# Tuning a minibinder against a GIY-YIG domain-containing protein

The binder covered a surface formed by strands, part of a helix and the C-terminal loop of its target, a GIY-YIG domain-containing protein from Sphingomonadales. This patch mixed aromatic and aliphatic side chains with charged ones, and the 67-residue minibinder met it with three helices.

Target sequence: MRGGWTYIMTNKPRGLLYVGVTNSLHVRVDQHRRGVGSDFCRQYNLHRLVLAERHDHIADAIAREKAIKAWKREWKIRLIEEMNPEWRDLFDFIV

Starting binder sequence: SIPPELAAALFKFIEMKDDAEKNGGDIWAAFKFLLSIYDKYVKGGKLTDAQFKADFRQMVAEWKARQ

In silico complex, binder last:
Amino acid sequence: MRGGWTYIMTNKPRGLLYVGVTNSLHVRVDQHRRGVGSDFCRQYNLHRLVLAERHDHIADAIAREKAIKAWKREWKIRLIEEMNPEWRDLFDFIV
Amino acid sequence: SIPPELAAALFKFIEMKDDAEKNGGDIWAAFKFLLSIYDKYVKGGKLTDAQFKADFRQMVAEWKARQ
Repeated sequence: MRGGWTYIMTNKPRGLLYVGVTNSLHVRVDQHRRGVGSDFCRQYNLHRLVLAERHDHIADAIAREKAIKAWKREWKIRLIEEMNPEWRDLFDFIV
Repeated sequence: SIPPELAAALFKFIEMKDDAEKNGGDIWAAFKFLLSIYDKYVKGGKLTDAQFKADFRQMVAEWKARQ
């Protein structure tokens, strides 16, 4: 069973948040940045990858994505800031 | 032209990320390490964001050539 990624996109620090899951992080985030991923990411220009978590099994990544989606906004922000306090875009470093 | 200390740090990050993806290593630790290096050089004014990213791409290429 292949691994997976749970990730968060935003447009700016403490901005709009999109939680996703994928087996191909670079490909999926590139799609979002090109406007051919999610309609939400395209409509609001969510181009920054600000959090990425790796799971050995895609089912665990899916469960994590569902859990984070259900969190209050402030808990999602705290998770991001725990790893990435400056909200830096990680896209160029996931190649 | 990449400062040797930076080259070593970037190479270490690339190894950590590769290990995390293949062997279940700690990707969280890898990204925290990268961001500390980024802040040291870019926030510290030694490199621009673009220069840091170019150096990173060069180290990725060198890593791949060794595989």

All structures and changes in binding described here were computed, and none was checked by experiment. Each step mutated the current lead, meaning the best design so far, and was judged against it.

## Helix 2 and the hydrophobic patch

The first mutation, F31->E in helix 2, was predicted to destabilize the complex severely. The phenylalanine had rested against the target's A52, M83, L90 and I94, whereas the glutamate variant could not be placed reliably. Burying a carboxylate among nonpolar side chains costs it its hydration, which probably explained the loss.

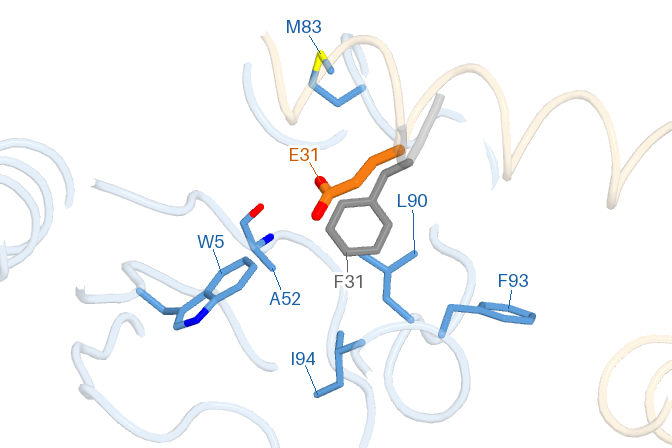
F31->E among target W5, A52, M83, L90, F93 and I94, with the old side chain in gray, the new one in orange and target residues in blue. Here and below, any dashes link polar atoms that lie close in one sampled model; the text counts only contacts that most of the models share.

With K32->F/F56->V, predicted affinity fell sharply. Binder K32 in helix 2 had touched target M83, and F56 in helix 3 had lain against target F93 and V95. No dependable binding mode remained. Either the added ring or the removed one could have been responsible.

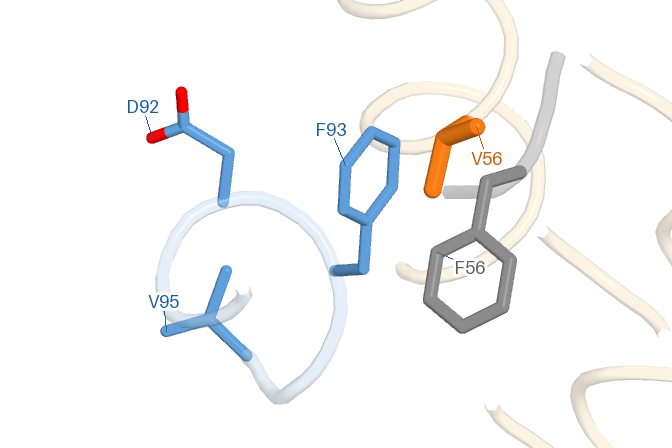
F56->V beside target D92, F93 and V95.

L34->F, in helix 2, was predicted to be very harmful. The leucine had met target F93, and without it the binder's position became uncertain. Phenylalanine is also hydrophobic, so its larger, rigid shape was the likely problem.

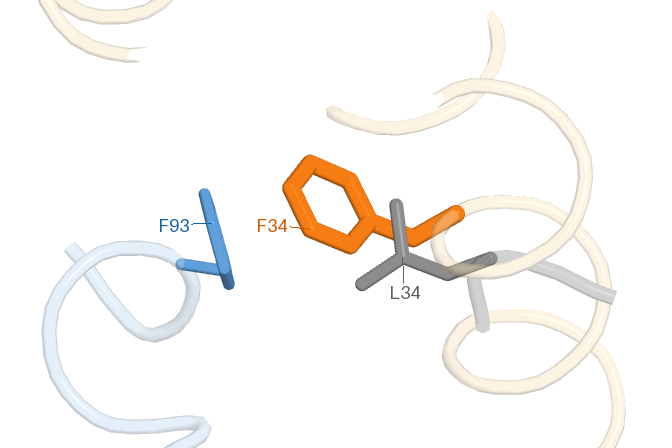
L34->F next to target F93.

## Around the target's F93 and M83

In helix 1, F13->R was predicted to be strongly deleterious. The original ring had also leaned on target F93, and the variant yielded no convincing complex. A flexible, charged side chain was presumably a poor substitute for an aromatic partner.

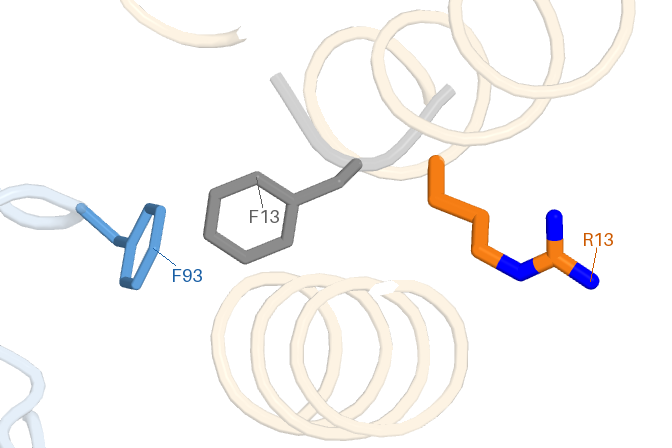
F13->R near target F93, with the variant overlaid on the earlier design's pose.

Predicted affinity fell steeply after F52->K in helix 3. This phenylalanine had been another neighbor of target F93, and the lysine variant had no reliable placement. The mutation probably removed part of the nonpolar enclosure around that target ring. The starting design remained the current lead.

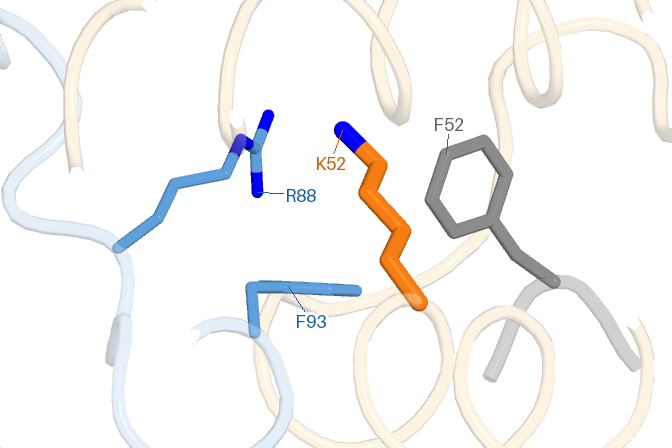
F52->K with target R88 and F93, superimposed on the earlier design's pose.

The pair F13->Y/W28->M was predicted to stabilize the complex and became the current lead. Tyrosine kept the contact with target F93 and added a hydrogen bond to its backbone, as a ring bearing a hydroxyl can. In helix 2, W28 had spread across target L51, E53, L79, E82 and M83, while methionine reached only M83. The hydrogen bond may have helped, as may shedding a bulky indole, but this step did not separate the two.

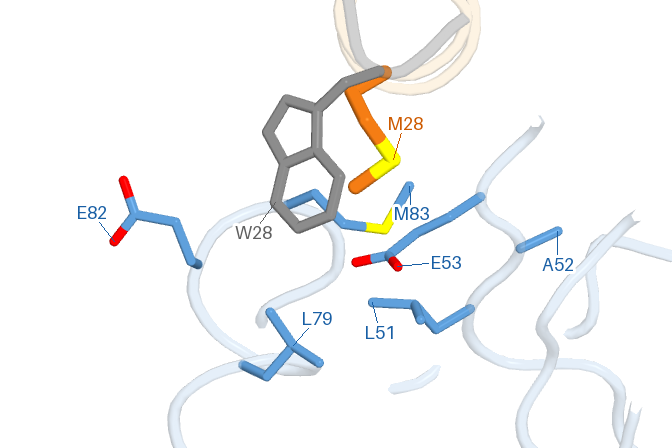
W28->M among target L51, A52, E53, L79, E82 and M83.

M28->I raised predicted affinity and was carried forward. Like methionine, isoleucine sat against target M83, and nearby binder K32 gained a salt bridge to target E82. That charge pair may have contributed, and the less flexible isoleucine may have had less freedom to lose on binding.

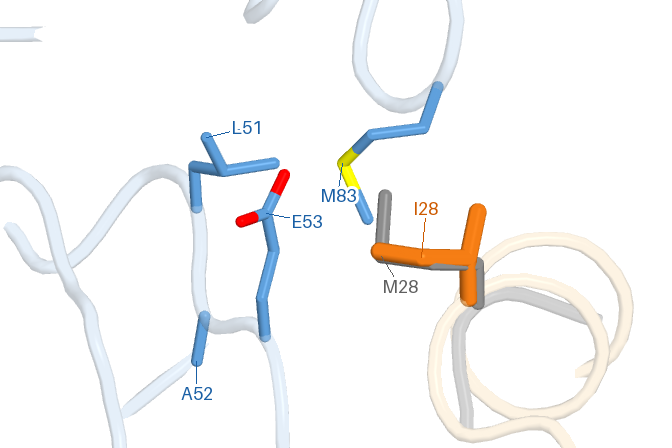
M28->I beside target L51, A52, E53 and M83.

In helix 3, F56->L was predicted to destabilize the complex greatly. The current lead's F56 had contacted target F93, but the leucine variant lacked a trustworthy binding mode. Hydrophobicity alone seemed insufficient without the ring's size or flat face, a reading consistent with the earlier pair containing F56->V.

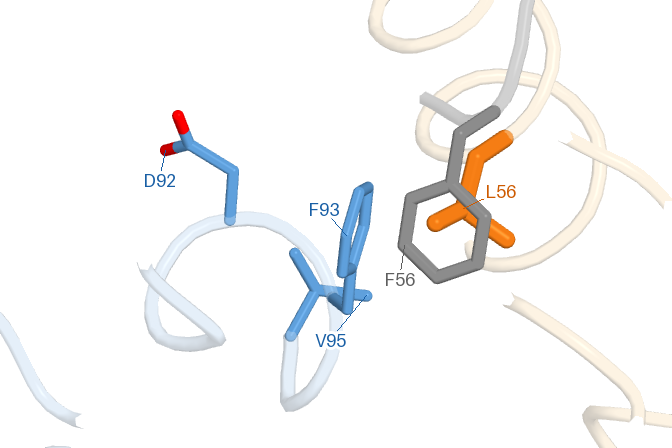
F56->L with target D92, F93 and V95.

The next step, F52->R, was predicted to be highly deleterious. Once the phenylalanine against target F93 was gone, the binder could not be positioned with confidence. Arginine thus behaved like lysine, suggesting that this site did not accept a positive charge in place of its ring.

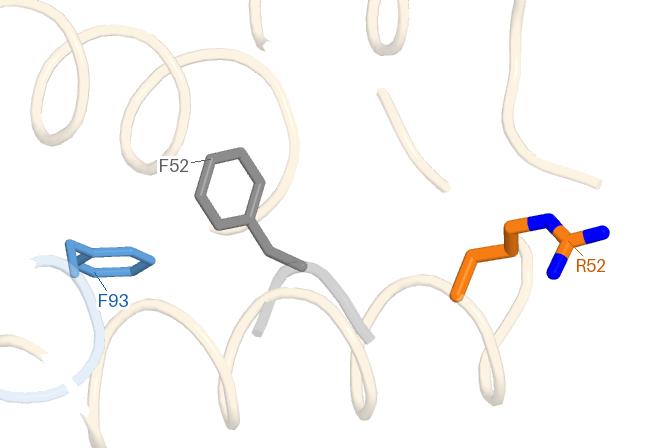
F52->R near target F93, with the variant laid over the earlier design's pose.

## Helix 2 and the charged rim

Together, I28->V/D39->M were predicted to be very harmful. Valine still touched target M83, while farther along helix 2, methionine replaced the aspartate's salt bridge to target R88 with a contact to target E86. Losing the charge pair was a plausible cause, though the smaller side chain at binder position 28 could also have mattered.

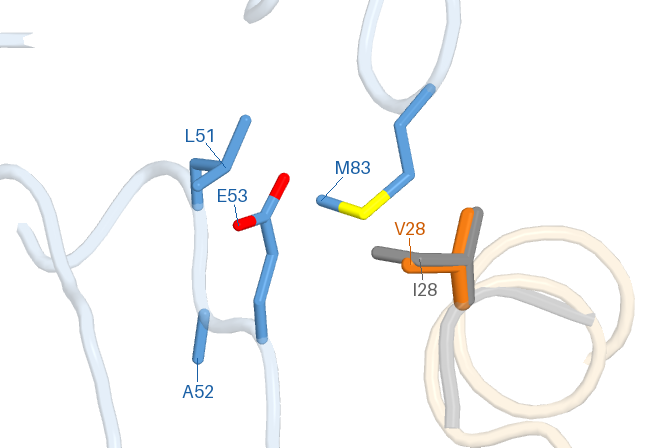
I28->V beside target L51, A52, E53 and M83.

Y38->D, also in helix 2, was predicted to be neutral and was not kept. Aspartate preserved the tyrosine's contact with target R88 and added a salt bridge to it. Meanwhile, binder L35 traded target L90 for M83, and binder I27 lost touch with target R54. Altered packing and the cost of desolvating the charges may have offset the new attraction.

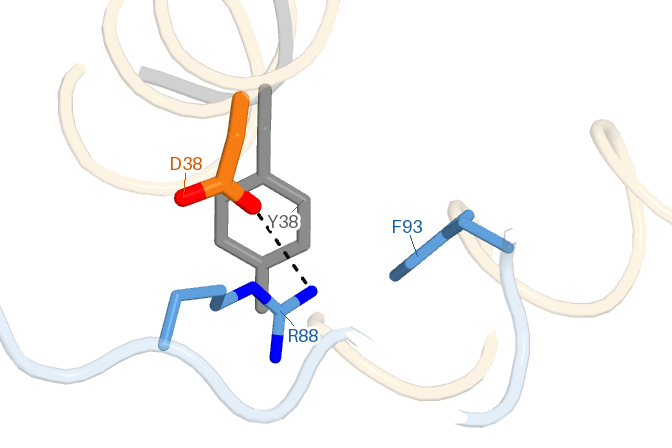
Y38->D with target R88 and F93.

## The target's C-terminal tail and its surroundings

K17->F, in helix 1, was predicted to be beneficial and joined the current lead. Lysine had touched target I94 and hydrogen-bonded to the backbone of V95, whereas phenylalanine nestled against target W5, I94 and V95. Binder I14 also reached target V95, and binder Y38 reached target F93. The broader nonpolar contact apparently outweighed the loss of both the hydrogen bond and the salt bridge from binder K32 to target E82.

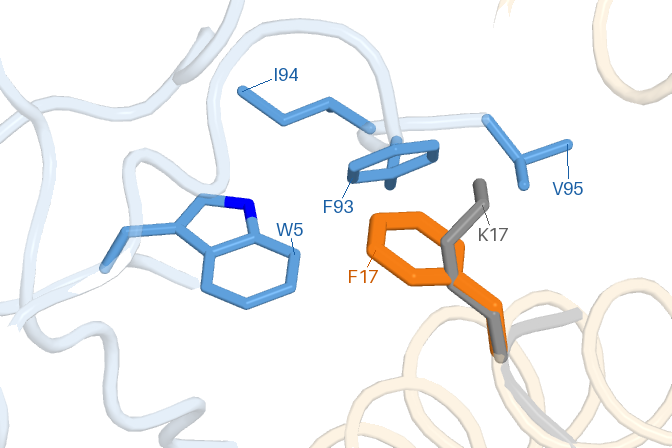
K17->F among target W5, F93, I94 and V95.

Predicted affinity fell with L34->A. Alanine still touched target F93, and binder L35 gained a contact with that residue while binder K53 lost one. A methyl group probably filled the space less well than leucine. Taken with the phenylalanine variant, this suggested a narrow size preference.

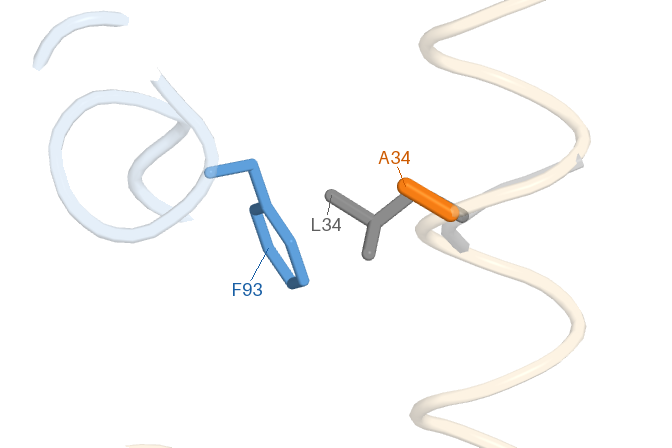
L34->A next to target F93.

The helix 1 pair A20->L/E21->H was predicted to destabilize the complex. Leucine, like alanine, only grazed target R54. Binder E21 had rested on target W5 and used its own backbone to hydrogen-bond with target R54; histidine instead bonded to the backbone of target V95. Binder I27 also lost target R54, although binder F56 gained target V95. A looser hold on the target's strands may have been the cost, but neither mutation was tested alone.

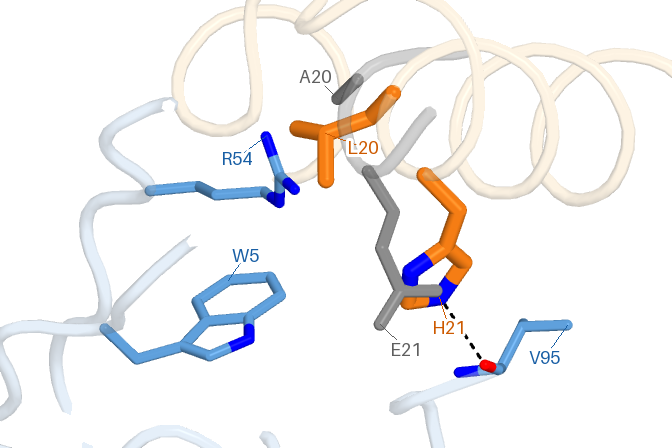
A20->L/E21->H with target W5, R54 and V95.

L34->D was predicted to be severely deleterious. The leucine's contact with target F93 gave way to a complex too uncertain to interpret. Aspartate is short, charged and unfavorable in helices, all of which probably suited this nonpolar site badly.

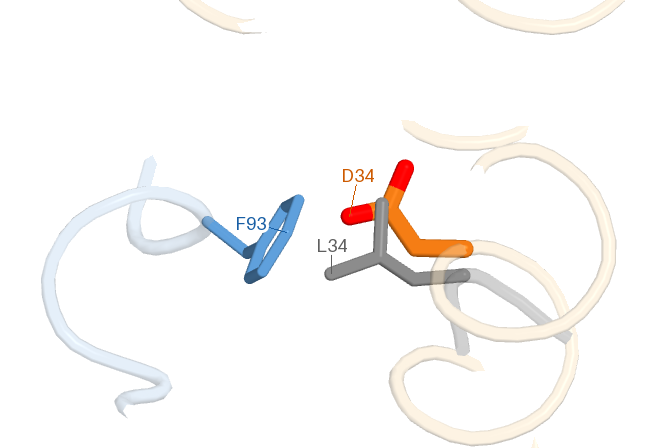
L34->D beside target F93.

After F17->L, predicted affinity fell. Leucine retained target I94 but no longer reached target W5 or V95, and binder I14 lost V95 as well. New contacts from binder F56 and V60 to target V95, and from binder K43 to target E86, did not compensate. The aromatic ring seemed better able than leucine or lysine to span the target's strand and tail.

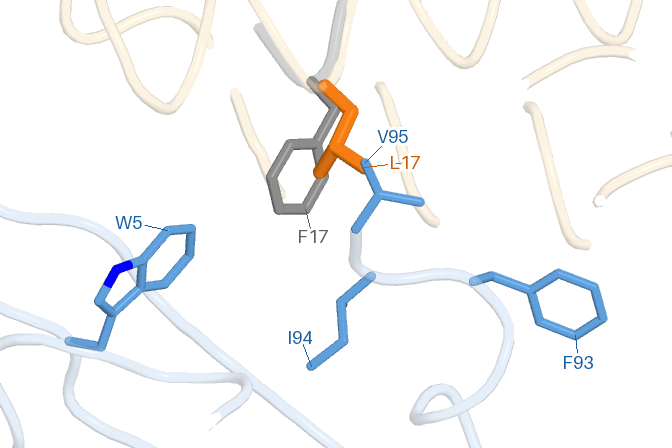
F17->L among target W5, F93, I94 and V95.

## The edges at target E82 and R54

In helix 2, K32->R was predicted to be harmless but offered no clear gain, so the current lead stood. Arginine kept the lysine's contact with target M83 and added a hydrogen bond to the backbone of target E82. Such a bond may have been worth little where water could compete for the same groups.

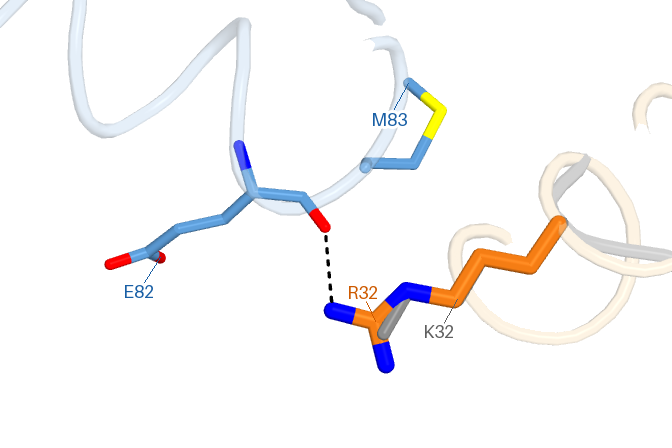
K32->R beside target E82 and M83.

A20->D, in helix 1, was predicted to be harmful and was left behind. Where alanine had scarcely reached target R54, aspartate pressed against it, forming a salt bridge and a backbone hydrogen bond. However, binder E21 lost its own backbone bond to target R54 and its contact with target W5. The new interactions seemed to displace more useful ones, perhaps partly through repulsion between the adjacent acids.

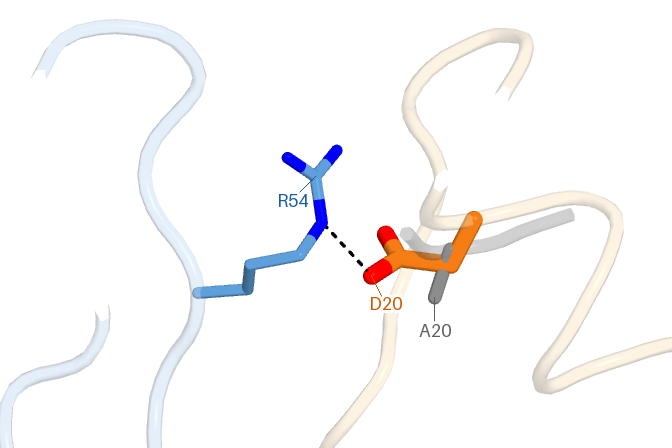
A20->D next to target R54.

## The interface as a whole

The best design overall carried F13->Y/K17->F/W28->I. Its interface was modelled with confidence, and its predicted affinity was far above that of the starting binder.

Final binder sequence: SIPPELAAALFKYIEMFDDAEKNGGDIIAAFKFLLSIYDKYVKGGKLTDAQFKADFRQMVAEWKARQ

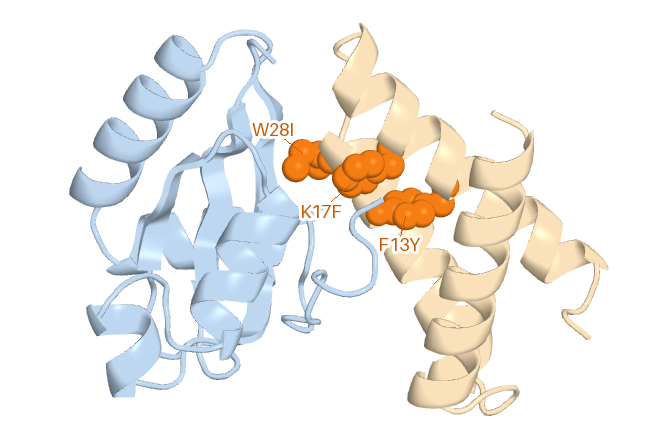
The whole final complex, with the target in pale blue, the binder in pale orange and the side chains that differ from the start as orange spheres.

The predictions favored a closely fitted, largely nonpolar enclosure for target F93, built from an aromatic residue at binder position 13, leucine at 34, and phenylalanines at 52 and 56. Tyrosine at 13 could also bond to the target's backbone, although its benefit was never isolated. Beside this cluster, they favored binder F17 spanning target W5, I94 and V95, binder F31 against target A52, M83 and L90, and isoleucine over methionine at binder position 28.

At the rim, the best design retained salt bridges from binder D39, K43 and K53 to target R88, E86 and D92, respectively, along with binder E21's contacts to target W5 and R54. Extra polar bonds from binder positions 20, 32 and 38 brought no predicted gain. The predictions argued against charges at binder positions 13, 31, 34 and 52, against resizing L34, and against trading the rings at 17 and 56 for smaller aliphatic side chains. Overall, they favored well-fitted nonpolar side chains over added polar bonds that disturbed neighboring contacts.